Nanobody design against high mobility group B protein 2

The target is high mobility group B protein 2 from the obscura subgroup.

Target sequence: MIHSRAINPYFVFLDQFRDNLKKRNIQNIKPTVVAKMCGQKWREMSKAQKSVYIKKAKENRDSRDSAGKFE

Starting nanobody, numbered sequentially along the chain: QVQLQESGGGLVQAGGSLRLSCAASGRTSSILFIGWFRQAPGKEREFVATVAVSVNTIVYADFVKGRFTLSRDNAKNMVYLQMNSLKPEDTAVYYCGALAVIGISTGGGLYDYWGQGTQVTVSS

Co-folded model of the target and the binder:
Amino acid sequence: MIHSRAINPYFVFLDQFRDNLKKRNIQNIKPTVVAKMCGQKWREMSKAQKSVYIKKAKENRDSRDSAGKFE
Amino acid sequence: QVQLQESGGGLVQAGGSLRLSCAASGRTSSILFIGWFRQAPGKEREFVATVAVSVNTIVYADFVKGRFTLSRDNAKNMVYLQMNSLKPEDTAVYYCGALAVIGISTGGGLYDYWGQGTQVTVSS
């Protein structure tokens, strides 16, 4: 399950990636390296690979808009 | 899918060396990280070393302290772990592990792939 609350698909991807590093206790990787590798991988990813993150970001955006912005 | 096959484990005396190999096959272009983890009896699997594929950056767990070296043969989708100055506490099953991104038709998101493991036993 993707737990990110980001409304941008790339940041949903980055959040999930960071969660996986934490779960595996991968040590000694700098945040700037994480950002660079995720940016490069995102650019390479196919539409099918990106679609779960696009879907989650849209769900998060719709939730935010429904819950607060129009009251 | 990604498949991983380890080899190179065995029995060595303290101070000795072993070289582990991991052959990756399948959708290897989807791999973000590939590297090595280990699990001793009664303990949780722990990180040893990995390479961030897109930026070719290698990181090691603190306990390695220069004794192990991870390397790749990109053309052959091979990852190696050269283990030197082995100690009895290095005794464990060593796993090749990869984190990969998969498409929505197979569930989508980030998934871990593991080999079957190779036993390393270091005697005093």

All structures and binding effects described here are computed, and none has been measured.

The V59->T substitution is predicted to be roughly neutral for affinity. Binder V59, in CDR2, rests against target loop residues N28 and I29, and the similarly shaped threonine does the same. Elsewhere, binder S54 picks up target Q40, while binder D62 loses a backbone hydrogen bond to target Q27. The starting design remains the current lead.

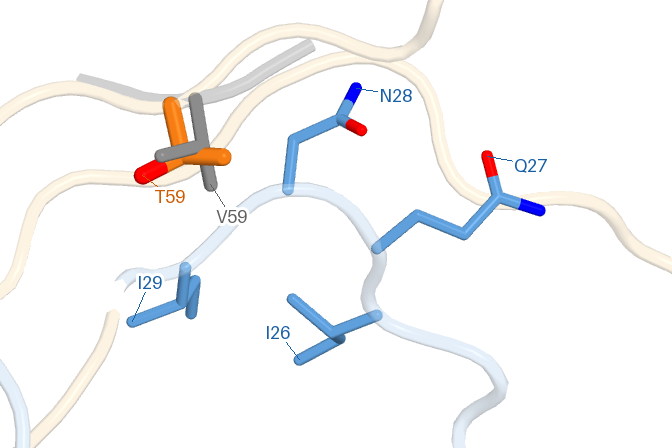
V59->T beside target I26, Q27, N28 and I29, with the old side chain gray, the new one orange and target residues blue. Here and below, any dashes link polar atoms that lie close in one sampled model; some don't hold up in repeat predictions, and the text doesn't count them.

A quick pass on L110->A with D112->L suggests that the pair badly hurts predicted binding. In the current lead's CDR3, L110 lies against target Q16, F17 and N20, and D112 forms a salt bridge with target R24. The candidate cannot be placed reliably on the target. Losing nonpolar bulk or the negative charge could each explain this, and both changes are dropped.

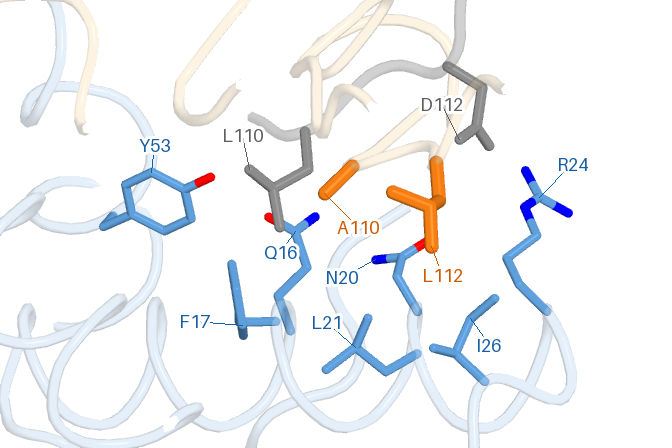
L110->A and D112->L, with target residues including Q16, F17, N20 and R24.

Here S29->T keeps modelled binding steady. This CDR1 position hydrogen bonds to target K41 through its backbone, which threonine does just as serine did, so the extra methyl group appears to matter little. The current lead keeps S29.

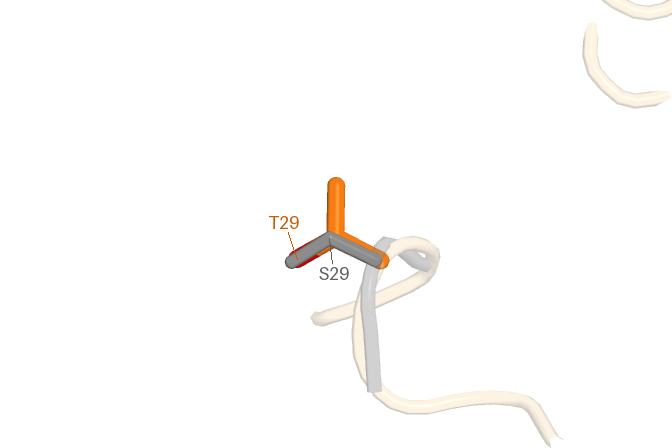
S29->T, with no target residue near enough to be drawn.

Once S54->V is in the sequence, affinity is expected to be higher. Serine at this CDR2 position hydrogen bonds to the backbone of target M37. Valine gives that up and settles against target Q40 and K41. Both have polar tips on hydrocarbon stems, and covering those stems may be worth more than the lost bond. This candidate becomes the current lead.

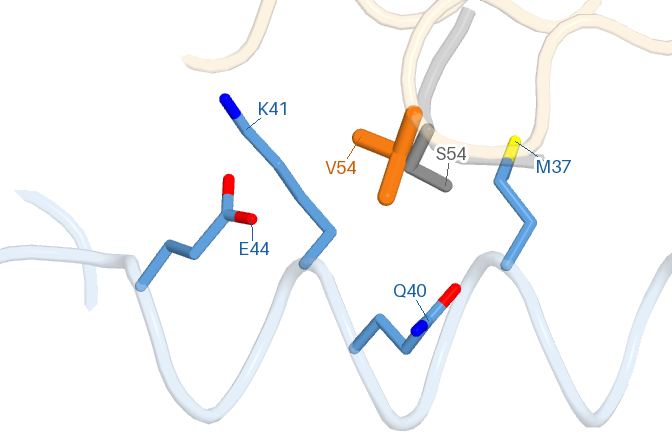
S54->V among target M37, Q40, K41 and E44.

The A52->P and G108->A substitutions together sharply reduce predicted affinity. In CDR2, proline keeps alanine's contact with target M37, and in CDR3, A108 firms up a glancing contact with target V52. However, binder F33 trades target I29 and M37 for I26, and binder V54 loses target K41. Adding proline and removing glycine both restrict the backbone, so either might disturb the fit. Neither is kept.

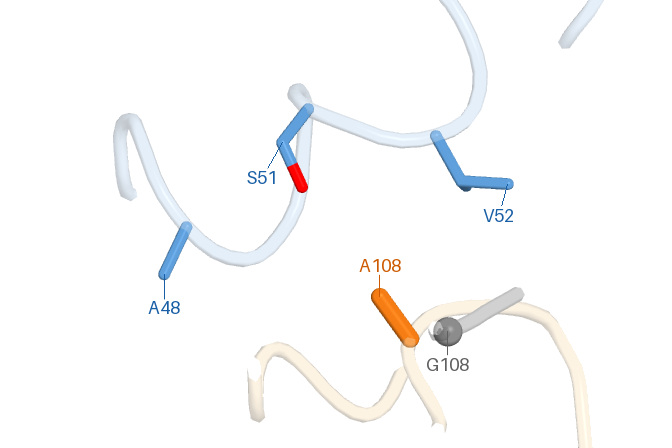
G108->A near target A48, S51 and V52.

On a quick pass, L32->R with D112->Y seems to hurt computed binding severely. Binder L32, in CDR1, sits against target F13, F17 and K41, while binder D112 pairs with target R24. The candidate has no dependable bound arrangement to inspect. A positive charge beside two phenylalanines and a lysine is one plausible cause, and removal of the salt bridge is another. The current lead stands.

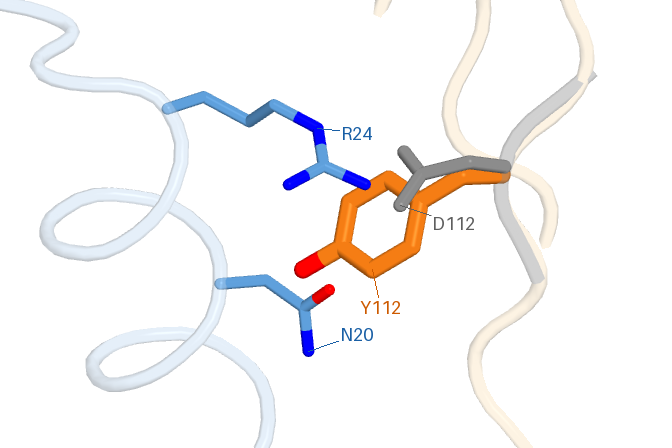
D112->Y near target N20 and R24, with the variant laid onto the earlier design's pose.

Here S30->G with T50->S lowers predicted binding. In CDR1, S30 hydrogen bonds to target Q49, whereas glycine only grazes target K41 and Q49. In CDR2, T50 touches target I26, but serine, a methyl group smaller, holds no consistent contact. Binder F33 also loses target M37. Any of these losses could contribute, and the pair is set aside.

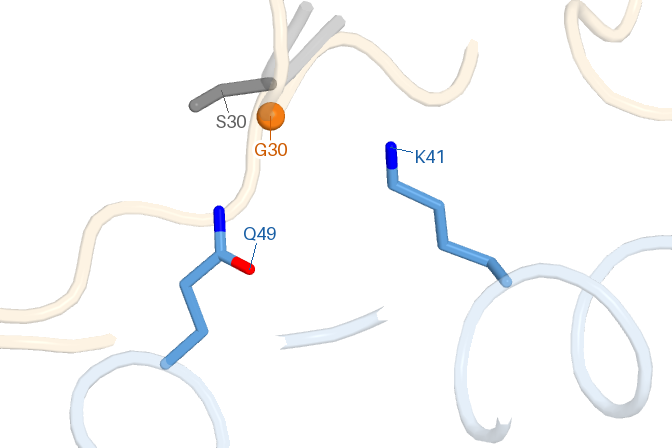
S30->G beside target K41 and Q49.

Once L110->G is in place, affinity is predicted to be much lower. Glycine removes the CDR3 side chain that covers target Q16 and F17, and the modelled complex becomes uncertain. Because this change comes alone, it shows that losing the leucine is enough to do serious damage, probably through lost packing and perhaps through a floppier loop. L110 stays.

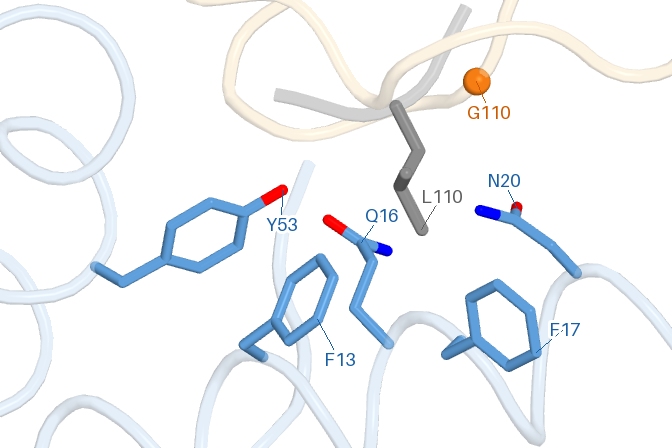
L110->G with target F13, Q16, F17, N20 and Y53.

The S30->L substitution reduces modelled affinity for the target. Leucine cannot make serine's hydrogen bond to target Q49, and despite its size it merely brushes that residue and target K41. With both a smaller and a larger replacement losing the bond, the hydroxyl looks like the useful feature, and S30 is retained.

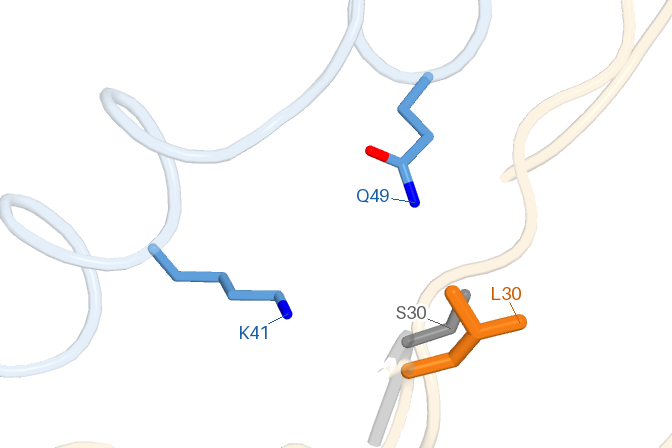
S30->L beside target K41 and Q49.

A quick pass on L32->Y with L110->V points to a large loss of predicted binding. Binder Y32 keeps target F17 but loses F13 and K41, and binder V110 meets target Q16 and N20 but no longer F17. Binder L99 also leaves target F17 for R24, while target K41 gains a contact with binder V101 and loses its bond to the backbone of binder S29. Poorer coverage of the target's phenylalanines is a likely cause, though the blame cannot be divided. Both leucines stay.

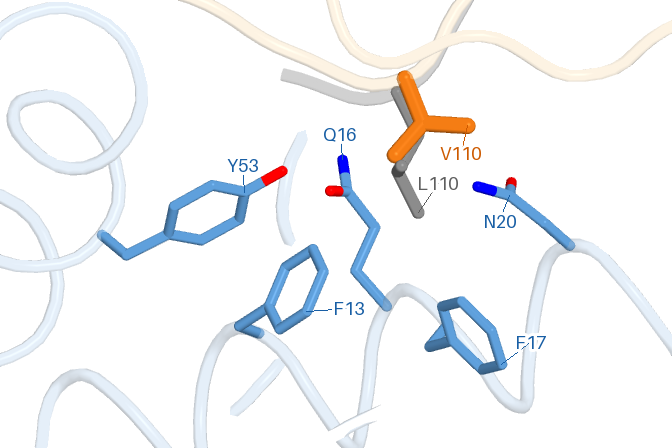
L110->V with target F13, Q16, F17, N20 and Y53.

Here L32->R with G103->S greatly lowers computed binding. Arginine again replaces the leucine facing target F13, F17 and K41, while serine replaces a CDR3 glycine that skims target A48 and Q49. No trustworthy pose emerges, and the candidate is dropped. Every replacement of binder L32 so far accompanies a large loss, which hints that leucine matters there, although each comes with a second change.

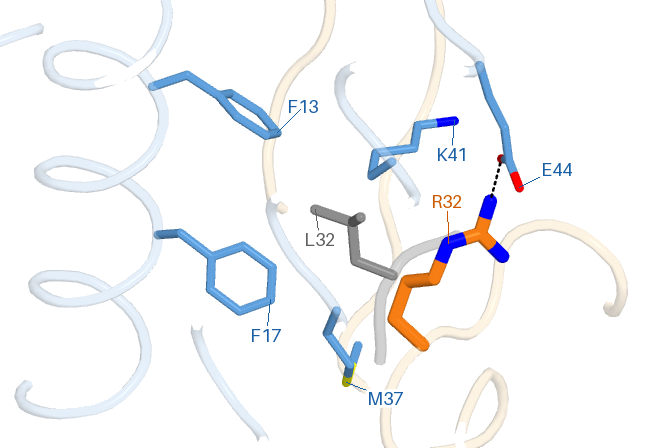
L32->R among target F13, F17, M37, K41 and E44.

Once Y111->K is in the sequence, predicted affinity is higher. Neither tyrosine nor lysine at this CDR3 position keeps a steady hold on the target, so direct contacts do not explain the gain. In the same loop, binder I104 regains contacts seen in the starting design: a backbone-to-backbone hydrogen bond with target A48 and packing against target S51 and V52. The effect may therefore run through loop shape. The current lead now carries V54 and K111.

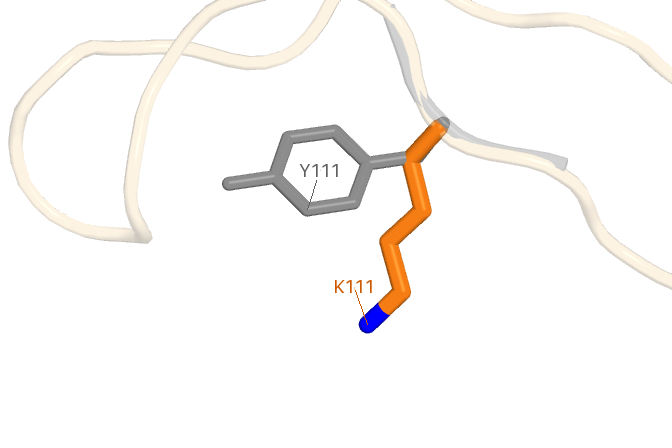
Y111->K, with no target residue close enough to be shown.

The F33->Y and G103->E substitutions together enhance predicted affinity. In CDR1, F33 lies against target F17, L21, I29 and M37. Tyrosine keeps target F17 and L21, exchanges the others for I26, and adds a hydrogen bond to target N20, as might suit a nonpolar patch with a polar rim. Binder E103 leans on target A48, which glycine hardly reached.

Around them, binder F47 gains target N25 and binder D112 bonds to target N20. In return, binder T50 loses target I26, binder L110 loses target N20, and binder V101 loses its backbone bond to target Q49. The credit belongs to the pair, and both changes join the current lead.

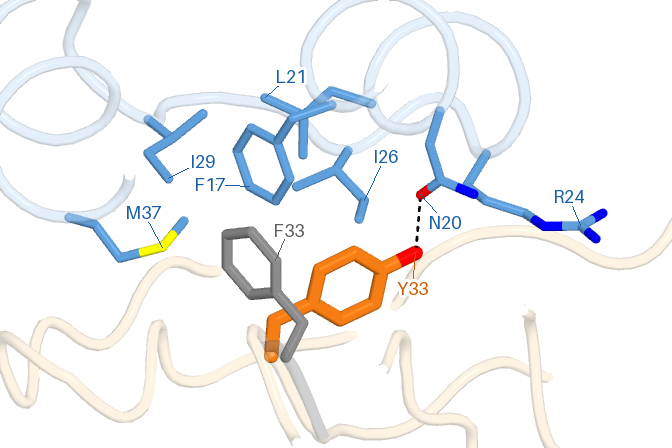
F33->Y with target residues including F17, N20, L21, I26, I29 and M37.

On a quick pass, E103->I seems to hurt modelled binding badly. The contact made by this position moves from target A48 to Q49. Framework contacts suffer too: binder F37 loses target I26, and binder F47 and D62 both lose target Q27. A nonpolar side chain branched close to the backbone may reshape CDR3 enough to shift the whole nanobody. E103 is kept.

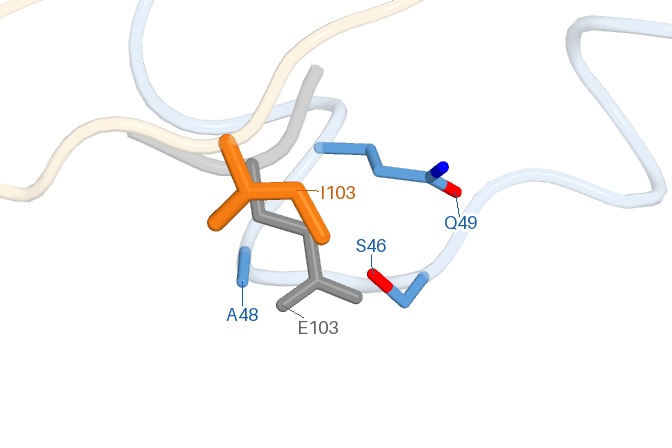
E103->I near target S46, A48 and Q49.

Here L110->F lowers predicted binding. Phenylalanine retains leucine's contacts with target Q16 and F17 and even reaches target F13, so the contacts alone do not account for the loss. Taken with the smaller replacements, this suggests a site that fits leucine's particular size and shape. The current lead is unchanged.

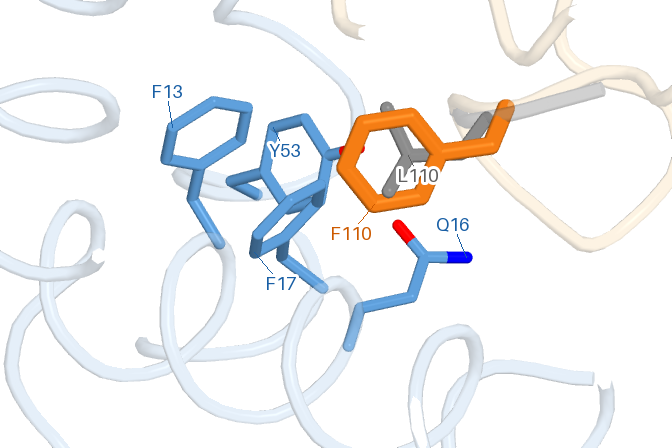
L110->F with target F13, Q16, F17 and Y53.

Once V54->W is in the sequence, affinity is expected to be about the same. In the current lead, valine touches target M37, Q40 and K41, and tryptophan swaps Q40 for target E44. The site appears roomy enough for a large ring, but valine may already supply the useful nonpolar contact. V54 is carried forward.

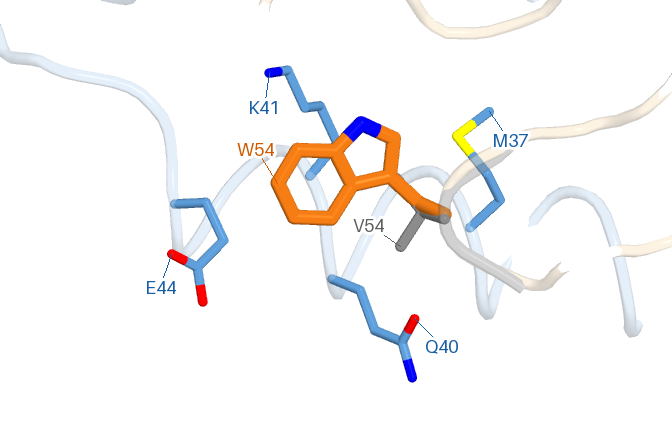
V54->W among target M37, Q40, K41 and E44.

The L99->H substitution reduces computed affinity. Leucine at this CDR3 position rests on target F17 and N20, and histidine keeps both while adding a hydrogen bond to N20. That bond may not repay the cost of taking a polar ring out of water and setting it beside a phenylalanine. The change is not adopted.

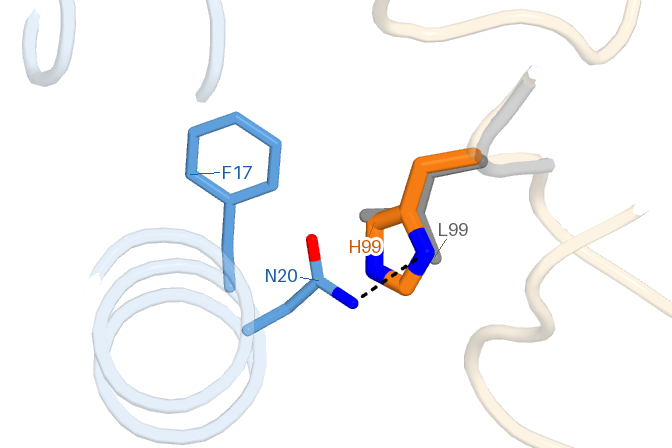
L99->H beside target F17 and N20.

A quick pass on L99->W indicates much weaker predicted binding. Tryptophan leaves target F17 and lies against target N20 and R24, and binder D112 loses its hydrogen bond to N20. Binder V101 gains target F13 and a backbone bond to target Q49, and binder L110 gains target N20, but these do not compensate. The ring is probably too bulky for leucine's place, so L99 stays.

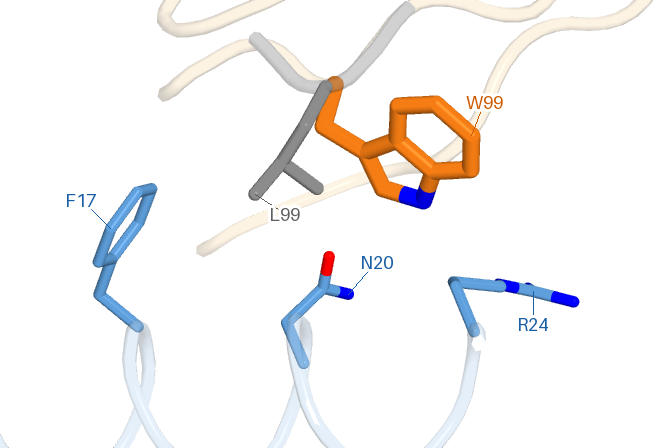
L99->W beside target F17, N20 and R24.

Here G107->L leaves modelled binding about where it was. Neither residue at this CDR3 position makes a lasting contact with the target, so the added side chain seems to have nothing to grip. The current lead keeps G107.

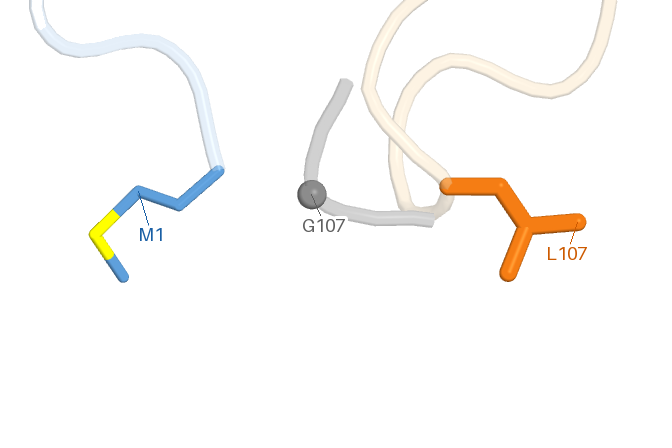
G107->L with target M1.

The best design overall carries F33->Y, S54->V, G103->E and Y111->K, and is predicted to bind far better than the starting nanobody.

Final sequence: QVQLQESGGGLVQAGGSLRLSCAASGRTSSILYIGWFRQAPGKEREFVATVAVVVNTIVYADFVKGRFTLSRDNAKNMVYLQMNSLKPEDTAVYYCGALAVIEISTGGGLKDYWGQGTQVTVSS

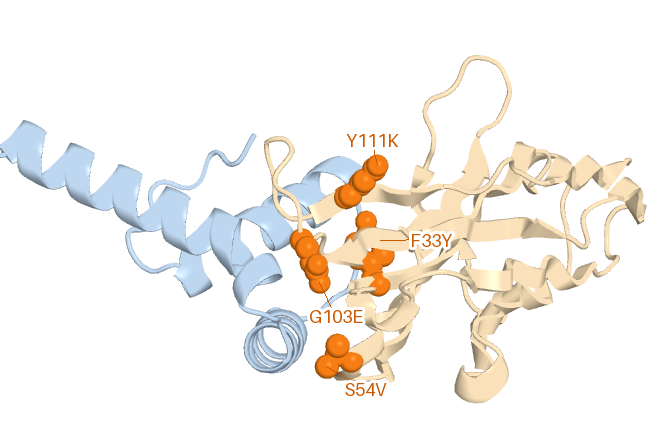
The whole final complex, with the target pale blue, the binder pale orange and the side chains that differ from the start as orange spheres.

The predictions favor a binder that covers the target's helical surface at F13, F17 and L21 with well-fitted, largely nonpolar side chains: leucines at binder positions 32, 99 and 110, and an aromatic ring at 33. Single changes support leucine at 99 and 110, while the case at 32 rests on pairs. At the polar edge, they favor binder Y33 and D112 bonding to target N20, the acidic D112 pairing with target R24, and a small hydroxyl side chain at binder position 30.

Beyond that patch, they favor a nonpolar residue at binder position 54 against target M37 and K41, with valine sufficient. They also favor lysine at binder position 111, apparently indirectly, and glutamate at 103 in company with Y33. Binder F37, F47, V59, Y60 and D62 hold the target stretch from R24 to I29.

The changes to avoid, by these predictions, are shrinking or enlarging binder L110, putting a polar or bulky ring at 99, removing the hydroxyl at 30 and placing isoleucine at 103. Replacing binder L32 or D112, or combining P52 with A108, also looks risky. An extra contact or hydrogen bond does not by itself improve predicted binding when it costs a side chain that already fits.